# Designing a nanobody against a ribonuclease P protein

The target is the ribonuclease P protein component of Mobiluncus.

Target sequence: MLAKANRLTRAQDFRQAMREGCHAHCHNMVFHQYLGNGSEPARIGFVVAKRFVKHATGRNLVKRRLRHLVRDRITEFPAGSLNVFYAKAGIAEVDYPQLENQIQILLRKMAHKQHGDRDFVSPSRSC

Starting nanobody (both chains are numbered sequentially): DVQLVESGGGLVQPGGSLRLSCAASESISKIFSIAWYRQGPGEQRELVAVIFSGGEADYADSVKGRFTISRDNAKNMVYLLMSNLRPEDTAVYYCNRGKNFPWGQGTQVTVSS

Backbone model:
């Protein structure tokens, strides 16, 4: 699972990531990232709303899959950053390879946004 | 805070090559992405290339195939190897870890016959 040091748990940190950070969209998720000015471990949190996944067991399964995928890519999150994956419609029906692909796309899109680049578009990996 | 200092600029003829260096004051091993930017006279600063911690890179269309970005985490260095230089590559070049971080002085590259 995701290490305790990499877990986003405080409501204020979720708010900071979503209100003050950048965001990137893919088919079934929005990714928010606030770049901090420190060297502490990146913190990652997950939001799966009841309106998109009705039952708690389904919401927990989606979060578990996302945590596994993020753990394997933890070095791709900037030190000092606050990160939120917000699941959207259809997330429960996305298979694991497609979920991994969406995370990869979101991380690359986010890096370009944090560098201020809107010209780096990859149509072959479109969302 | 990590400070990034650019160097290696100069005057070069069209078709020539130049390697820019970006020296970091602290370890870059935990910095996911570092980028080179450039700003020509009277122009907005534009992104040139991005290098990720895993070694993958993305390039602006205008420099694809001519420029190579690389990183050496052990030496805390990021490089931009520029080949087949053109007059339109003339600019002050900057490296940074994101647009919201402080900018260095940059290094001037002038491509002129």
């Amino acid at each position: 699972m995701l290490a305790k040091a990499n877990r986003l748990t405080r409501a204020q940190d979720f708010r900071q990531a979503m209100r003050e950070g950048c965001h990137a969209h893919c088919h079934n998720m929005v990714f928010h990232q606030y770049l901090g000015n420190g060297s502490e471990p990146a913190r990652i949190g997950f939001v799966v709303a009841k309106r998109f996944v009705k039952h708690a067991t389904g919401r927990n399964l989606v979060k578990r899959r996302l945590r596994h995928l993020v753990r394997d890519r933890i070095t791709e999150f900037p030190a000092g950053s606050l990160n939120v994956f917000y699941a959207k419609a259809g997330i429960a029906e996305v298979d694991y390879p497609q979920l991994e692909n969406q995370i990869q796309i979101l991380l690359r899109k986010m890096a370009h946004k944090q560098h201020g680049d809107r010209d780096f578009v990859s149509p072959s990996r479109s969302c | 805070d990590v400070q990034l200092v650019e160097s290696g600029g100069g005057l070069v003829q069209p078709g020539g090559s130049l390697r820019l260096s970006c020296a970091a004051s602290e370890s870059i091993s935990k910095i996911f992405s570092i980028a080179w930017y450039r700003q020509g006279p009277g122009e907005q600063r534009e992104l040139v290339a991005v290098i990720f911690s895993g070694g993958e890179a993305d390039y602006a269309d205008s420099v694809k195939g001519r420029f190579t970005i690389s990183r050496d985490n052990a030496k805390n260095m990021v490089y931009l190897l520029m080949s087949n230089l053109r007059p339109e590559d003339t600019a002050v070049y900057y490296c940074n870890r994101g647009k919201n971080f402080p900018w260095g002085q940059g290094t001037q590259v002038t491509v002129s016959s």

All structures here are modeled, and every verdict on binding is a prediction drawn from them, not a measurement.

## Round 1

The first mutation is Phe101Val, in the nanobody's CDR3, where the phenylalanine has no lasting contact with the target. The variant is expected to be a weaker binder and is set aside.

No reliable complex emerges, and the contacts do not explain why. The ring may help support the loop.

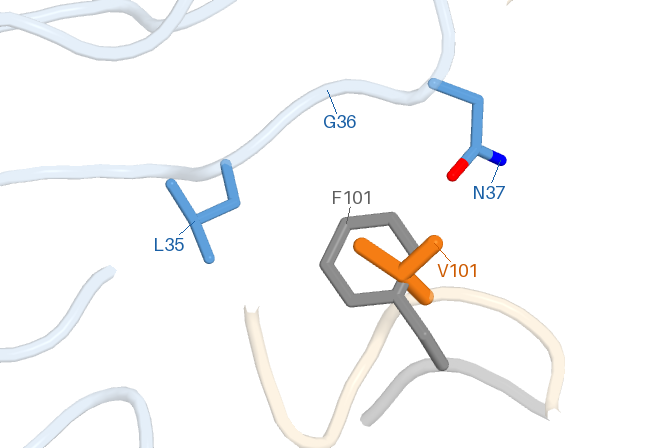
Phe101Val near target Leu35, Gly36 and Asn37, with the old side chain gray, the new one orange and target residues blue. The close-ups each come from a single predicted structure, whose polar contacts are dashed; some don't hold up in repeat predictions, and the text doesn't count them.

## Round 2

Ile34Val, Phe52Leu and Lys99Ile are applied to the starting design. In CDR1, Ile34 grazes target His115; in CDR2, Phe52 rests against target Arg108 and Ala111. In CDR3, Lys99 makes a backbone hydrogen bond with target Gln114, contacts Gln114 through Gly116, and lies near the like-charged Arg118. The result is a large predicted gain, and all three mutations enter the best design so far.

Val34 remains peripheral, Leu52 keeps the Arg108 contact, and Ile99 keeps the backbone bond without the charge repulsion. Binder Ile31 gains a backbone bond with target Ala79, and binder Ser53 now hydrogen-bonds to the backbone of target Thr75 and Glu76. The nanobody seems to settle differently, though this round cannot apportion the credit.

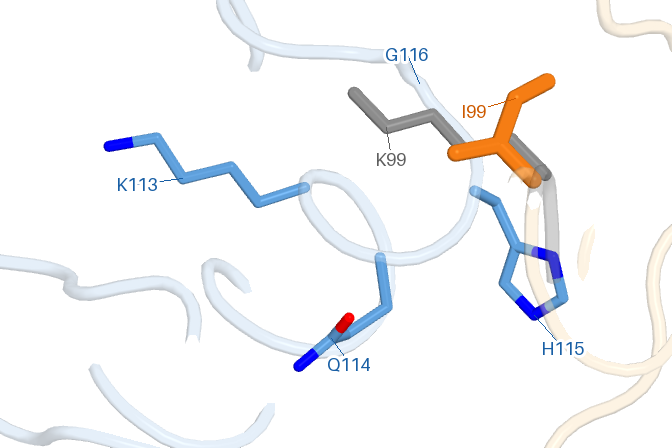
Lys99Ile beside target Gln114, His115 and Gly116.

## Round 3

Ser53Arg replaces the CDR2 serine that bonds to the backbone of target Thr75 and Glu76. A predicted loss follows, so serine stays.

Arg53 holds only Thr75. The Ile31 backbone bond disappears, as does a salt bridge from binder Glu56 to target Arg108. A short side chain probably suits this close approach to the target's backbone better than a long one.

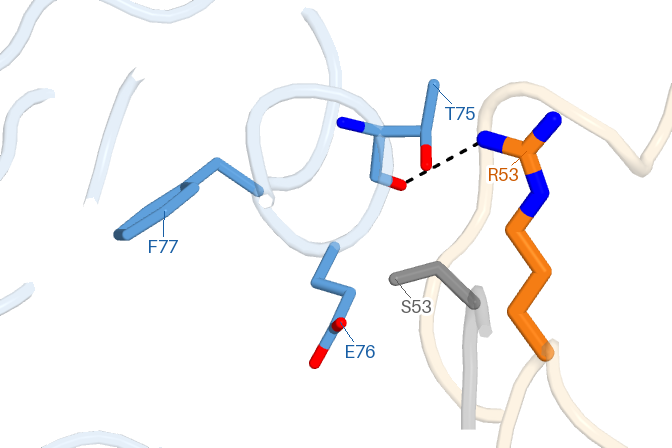
Ser53Arg beside target Thr75, Glu76 and Phe77.

## Round 4

Phe32Tyr, Ser53Arg and Gly54Ser are combined. In CDR1, Phe32 lies against target Pro78; Ser53 makes its two hydrogen bonds, and Gly54 skims target Thr75 and Glu76. This variant is expected to be a weaker binder than the best design so far.

Tyr32 extends its packing to target Glu76 and Ala111, but Ser54 makes no lasting contact, Arg53 again holds only Thr75, and the Ile31 bond is lost. The arginine could account for the result, as in round 3.

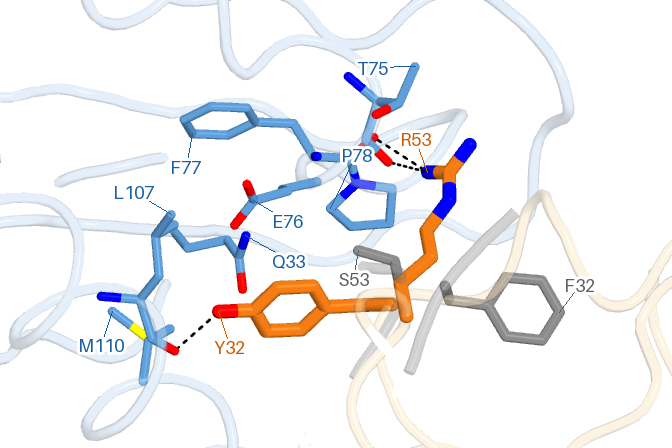
Phe32Tyr and Ser53Arg among target Thr75, Glu76, Pro78 and Leu107.

## Round 5

Phe32Tyr and Ser53Arg, at the residues facing target Pro78 and Thr75/Glu76, now join Gly98Asn. This CDR3 glycine lightly brushes target Gln114 and His115. The predicted loss is large.

The model cannot place the nanobody reliably. The steeper fall than in round 4 casts suspicion on Asn98, although the variants also differ at position 54.

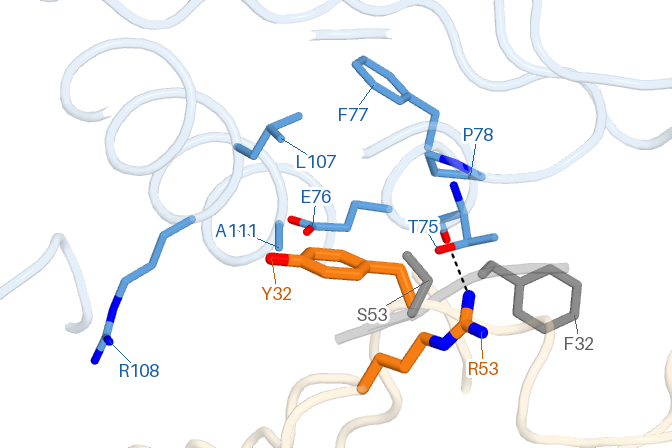
Phe32Tyr and Ser53Arg near target Thr75, Glu76, Pro78 and Ala111.

## Round 6

The mutations are Lys30Arg, Gly54Ser and Gly98Asn. Lys30, in CDR1, has no persistent target contact, and both glycines touch the target only lightly. A much weaker binder is expected.

Arg30 and Ser54 contribute little contact, while Asn98 presses against target Leu35 and Gln114. Binder Arg97 gains a backbone hydrogen bond to target His115, but Ile31 and Ser53 lose their bonds, suggesting a shifted binding position.

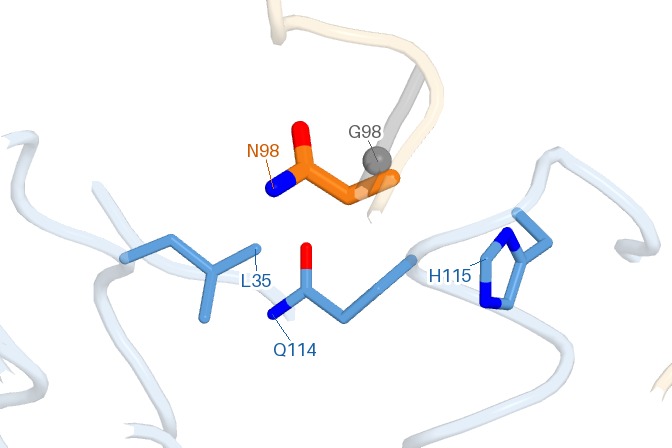
Gly98Asn among target Leu35, Gln114 and His115.

## Round 7

Gly98Asn is tested alone, adding a side chain where glycine just reaches target Gln114 and His115. It brings a large predicted loss.

As in round 6, Asn98 meets Leu35 and Gln114, Arg97 gains its bond, and Ile31 and Ser53 lose theirs. This mutation is therefore sufficient for the setback. The added bulk probably levers the nanobody away from contacts worth more than the new ones.

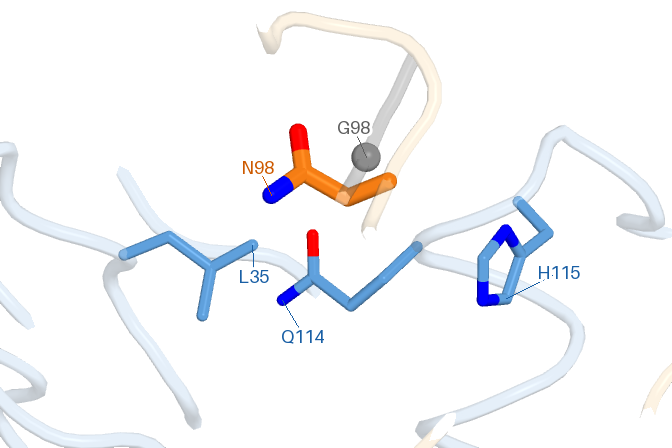
Gly98Asn alone, beside target Leu35, Gln114 and His115.

## Round 8

Next come Ser33Asp, Ala35Arg and Glu56Ser. In CDR1, Ser33 hydrogen-bonds to target His115 and Ala35 sits against it; in CDR2, Glu56 forms a salt bridge with target Arg108. The combination is expected to bind far more weakly.

No dependable complex is obtained. Crowding two charges around the histidine and removing the salt bridge are both plausible causes.

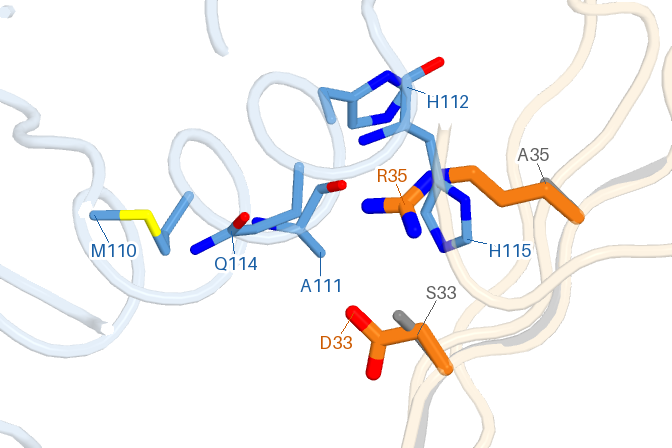
Ser33Asp and Ala35Arg near target Ala111, His112 and His115, with the variant overlaid on the earlier design's pose.

## Round 9

Arg97Phe alters a CDR3 residue that skirts target Leu35 through Gly38 and His115. Predicted binding drops sharply.

The variant has no trustworthy placement, which such light contacts do not explain. A flexible, charged side chain may suit this polar loop better than a rigid ring.

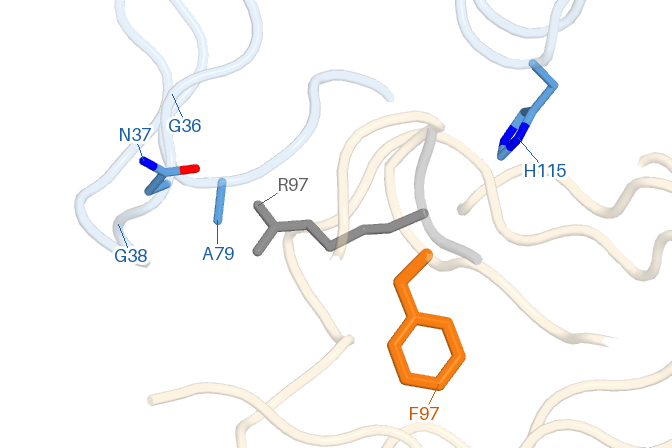
Arg97Phe near target Gly36, Asn37, Gly38 and His115, overlaid on the earlier design's pose.

## Round 10

Ser53Pro, Asp58Asn and Phe101Tyr are made together. Ser53 bonds to target Thr75 and Glu76, and Phe101 now rests on target Leu35. In CDR2, Asp58 forms a salt bridge with target Arg108, hydrogen-bonds to His112 and contacts Phe120. The outcome is a large predicted loss.

Pro53 cannot donate hydrogen bonds, and neutral Asn58 gives up the salt bridge and the His112 bond. New bonds from Asn58 to target Asp117 and from Tyr101 to the backbone of target Gly36 apparently fail to compensate, though no single mutation can be blamed.

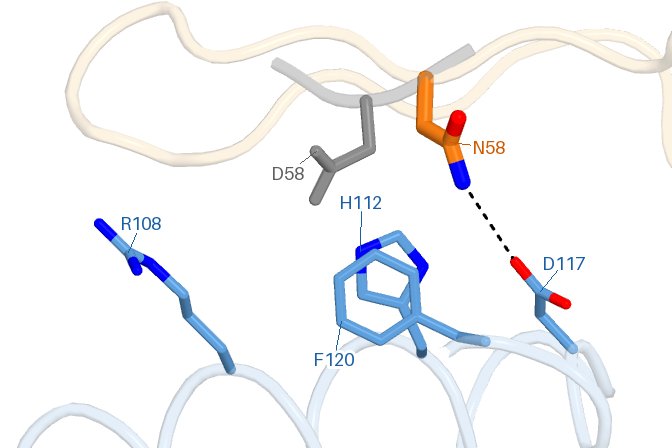
Asp58Asn among target Arg108, His112, Asp117 and Phe120.

## Round 11

Ser53Asp puts an acid in place of the hydroxyl that faces the backbone of target Thr75 and Glu76. The variant is expected to be a much weaker binder.

It yields no reliable complex. Charged aspartate cannot donate hydrogen bonds to backbone carbonyls and may be repelled by Glu76. Since arginine also fares poorly, the site seems to prefer a small, neutral donor.

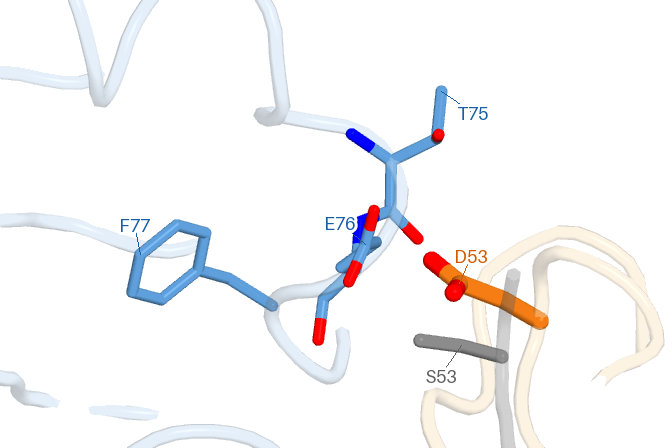
Ser53Asp near target Thr75, Glu76 and Phe77, overlaid on the earlier design's pose.

## Round 12

Ala35Leu, Ser53Thr and Gly54Leu enlarge three binder residues: the alanine against target His115, and the serine and glycine beside target Thr75 and Glu76. A large predicted loss results.

The model finds no convincing arrangement. Threonine keeps a hydroxyl, so crowding is a reasonable guess, but it could arise at any of the three positions.

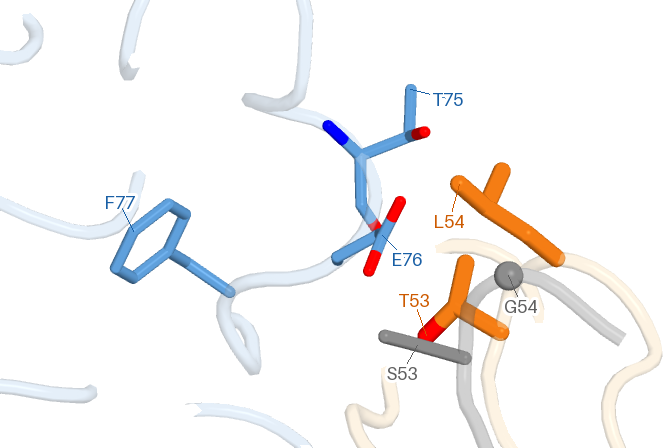
Ser53Thr and Gly54Leu near target Thr75, Glu76 and Phe77, overlaid on the earlier design's pose.

## Round 13

Leu52Phe restores the starting residue where leucine leans on target Arg108. The reversion is expected to be a far weaker binder.

Phe52 regains target Ala111, but the Ile31 and Ser53 hydrogen bonds vanish. This isolates leucine as an important part of round 2's predicted gain. Its smaller size probably lets the neighboring loops reach the target's backbone.

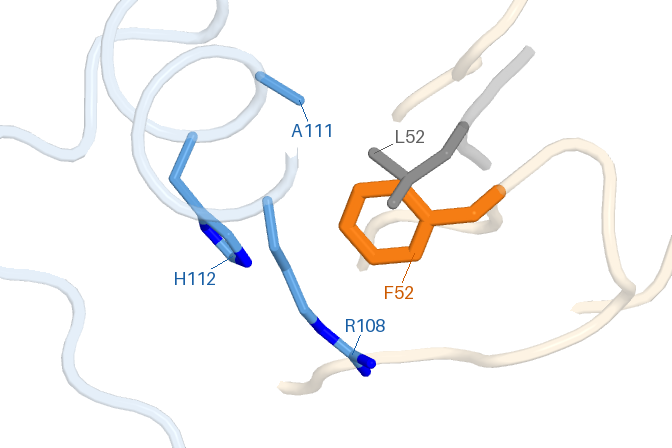
Leu52Phe beside target Arg108, Ala111 and His112.

## Round 14

Leu52Trp places a still larger ring at the same contact with target Arg108. Here the predicted loss is again large.

Trp52 packs against target Ala111 and His112 instead, and the same Ile31 and Ser53 bonds are lost. Both aromatic residues seem to act as wedges between the proteins.

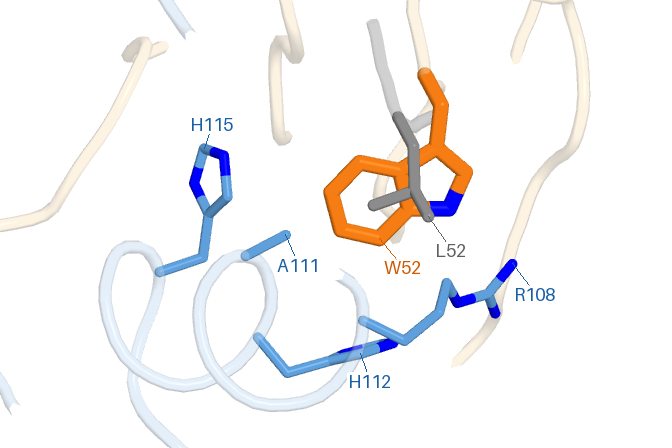
Leu52Trp among target Arg108, Ala111, His112 and His115.

## Round 15

Ser33His, Ser53Arg and Asp58Gln change three hydrogen-bonding residues. Ser33 engages target His115, Ser53 engages Thr75 and Glu76, and Asp58 engages His112 while pairing with Arg108. Expected binding is much weaker.

No credible complex forms in the model. The fall exceeds that for Ser53Arg alone, so bulk at position 33, lost charge at 58, or both probably add to it.

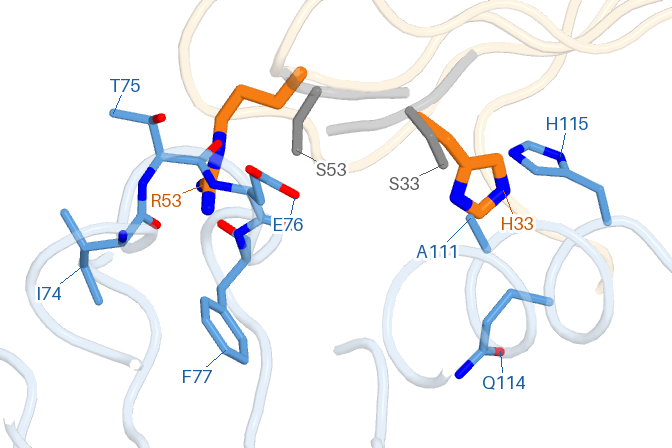
Ser53Arg and Ser33His near target Thr75, Glu76 and His115, overlaid on the earlier design's pose.

## Round 16

Ala35Pro replaces the methyl group that lies against target His115. It produces a large predicted loss.

The nanobody's position becomes uncertain. Proline may distort the local backbone or crowd the histidine. Together with the arginine and leucine combinations, this suggests that position 35 tolerates little beyond alanine.

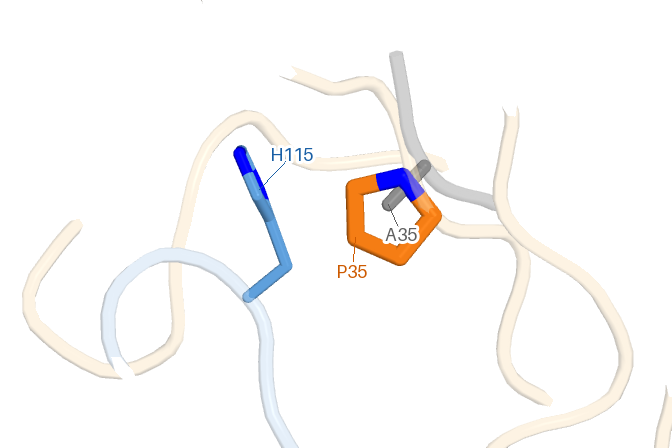
Ala35Pro beside target His115.

## Round 17

Ile31Leu changes the CDR1 residue whose backbone bonds to target Ala79. The variant is expected to be a stronger binder and becomes the best design so far.

Leu31 has no lasting target contact, and Ser53 stops packing against target Glu76. However, binder Lys30 now makes the backbone bond with Ala79, and Phe32 packs more broadly. Moving the side chain's branch away from the backbone may let CDR1 settle better, although the contacts do not establish this.

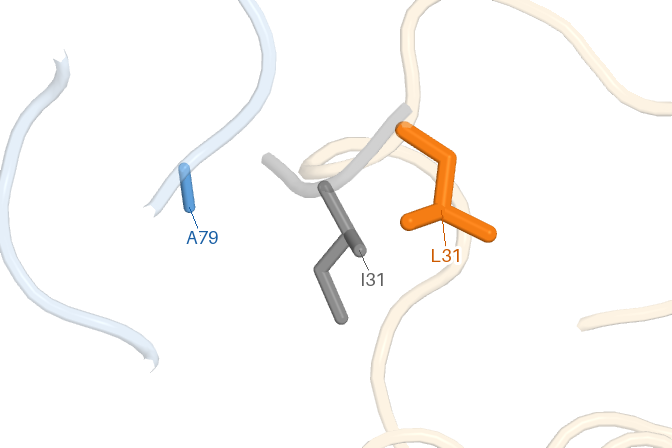
Ile31Leu near target Ala79.

## Round 18

Phe32Tyr, Gly54Ser and Gly98Asn are tried on the Leu31 design. Phe32 nestles among target Glu76, Pro78, Leu107 and Ala111; Gly54 has no persistent contact, and Gly98 grazes target Gln114 and His115. The predicted loss is large, and the mutations are dropped.

No reliable complex is found. Asn98 is the leading suspect given round 7, while the other two mutations remain untested alone.

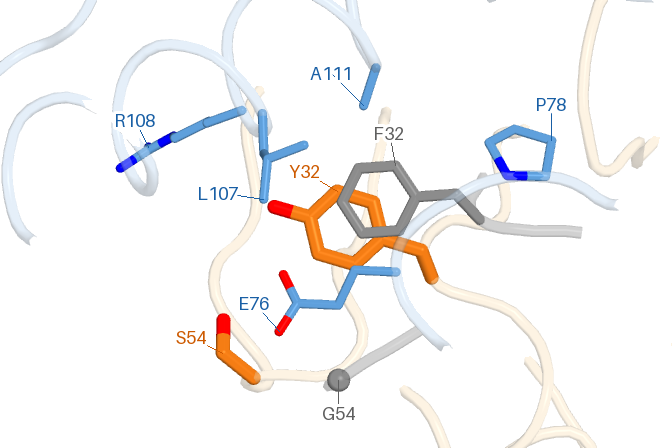
Phe32Tyr and Gly54Ser near target Glu76, Pro78, Leu107 and Ala111.

## The final design

The best design overall comes from round 17 and carries Ile31Leu, Ile34Val, Phe52Leu and Lys99Ile. Its interface is modeled with confidence, and it is expected to be a much stronger binder than the start.

Final sequence: DVQLVESGGGLVQPGGSLRLSCAASESISKLFSVAWYRQGPGEQRELVAVILSGGEADYADSVKGRFTISRDNAKNMVYLLMSNLRPEDTAVYYCNRGINFPWGQGTQVTVSS

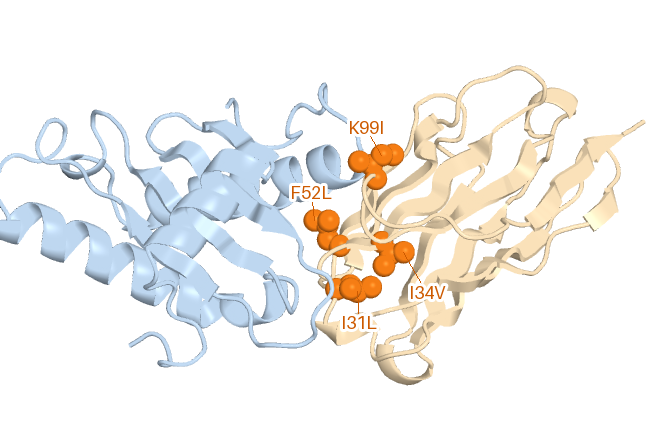
The final complex, with the target pale blue, the binder pale orange and side chains that differ from the start shown as orange spheres.

## What this target wants from a binder

The predictions favor a close fit around target His115, with small Ser33 and Ala35 beside it and framework Tyr37 providing hydrogen bonds and packing. Along the same helix, they favor acidic Asp58 facing target Arg108 and His112, with compact hydrophobic Val50 and Leu52 alongside. Uncharged Ile99 makes a backbone bond with target Gln114, although its own benefit is not isolated.

Near target Thr75 through Ala79, the favored binder has a small, neutral serine at 53, leucine at 31 and a backbone bond from Lys30. Its Phe32 ring spans target Pro78, Leu107 and Ala111. In CDR3, Gly98 leaves room, Arg97 stays, and Phe101 covers target Leu35.

The predictions disfavor aromatic rings at 52, charges at 53, proline at 35, phenylalanine at 97, asparagine at 98 and valine at 101. More tentatively, they argue against enlarging residues 33 and 35 or neutralizing Asp58. Above all, they disfavor bulk that wins a local contact at the expense of hydrogen bonds to the target's backbone.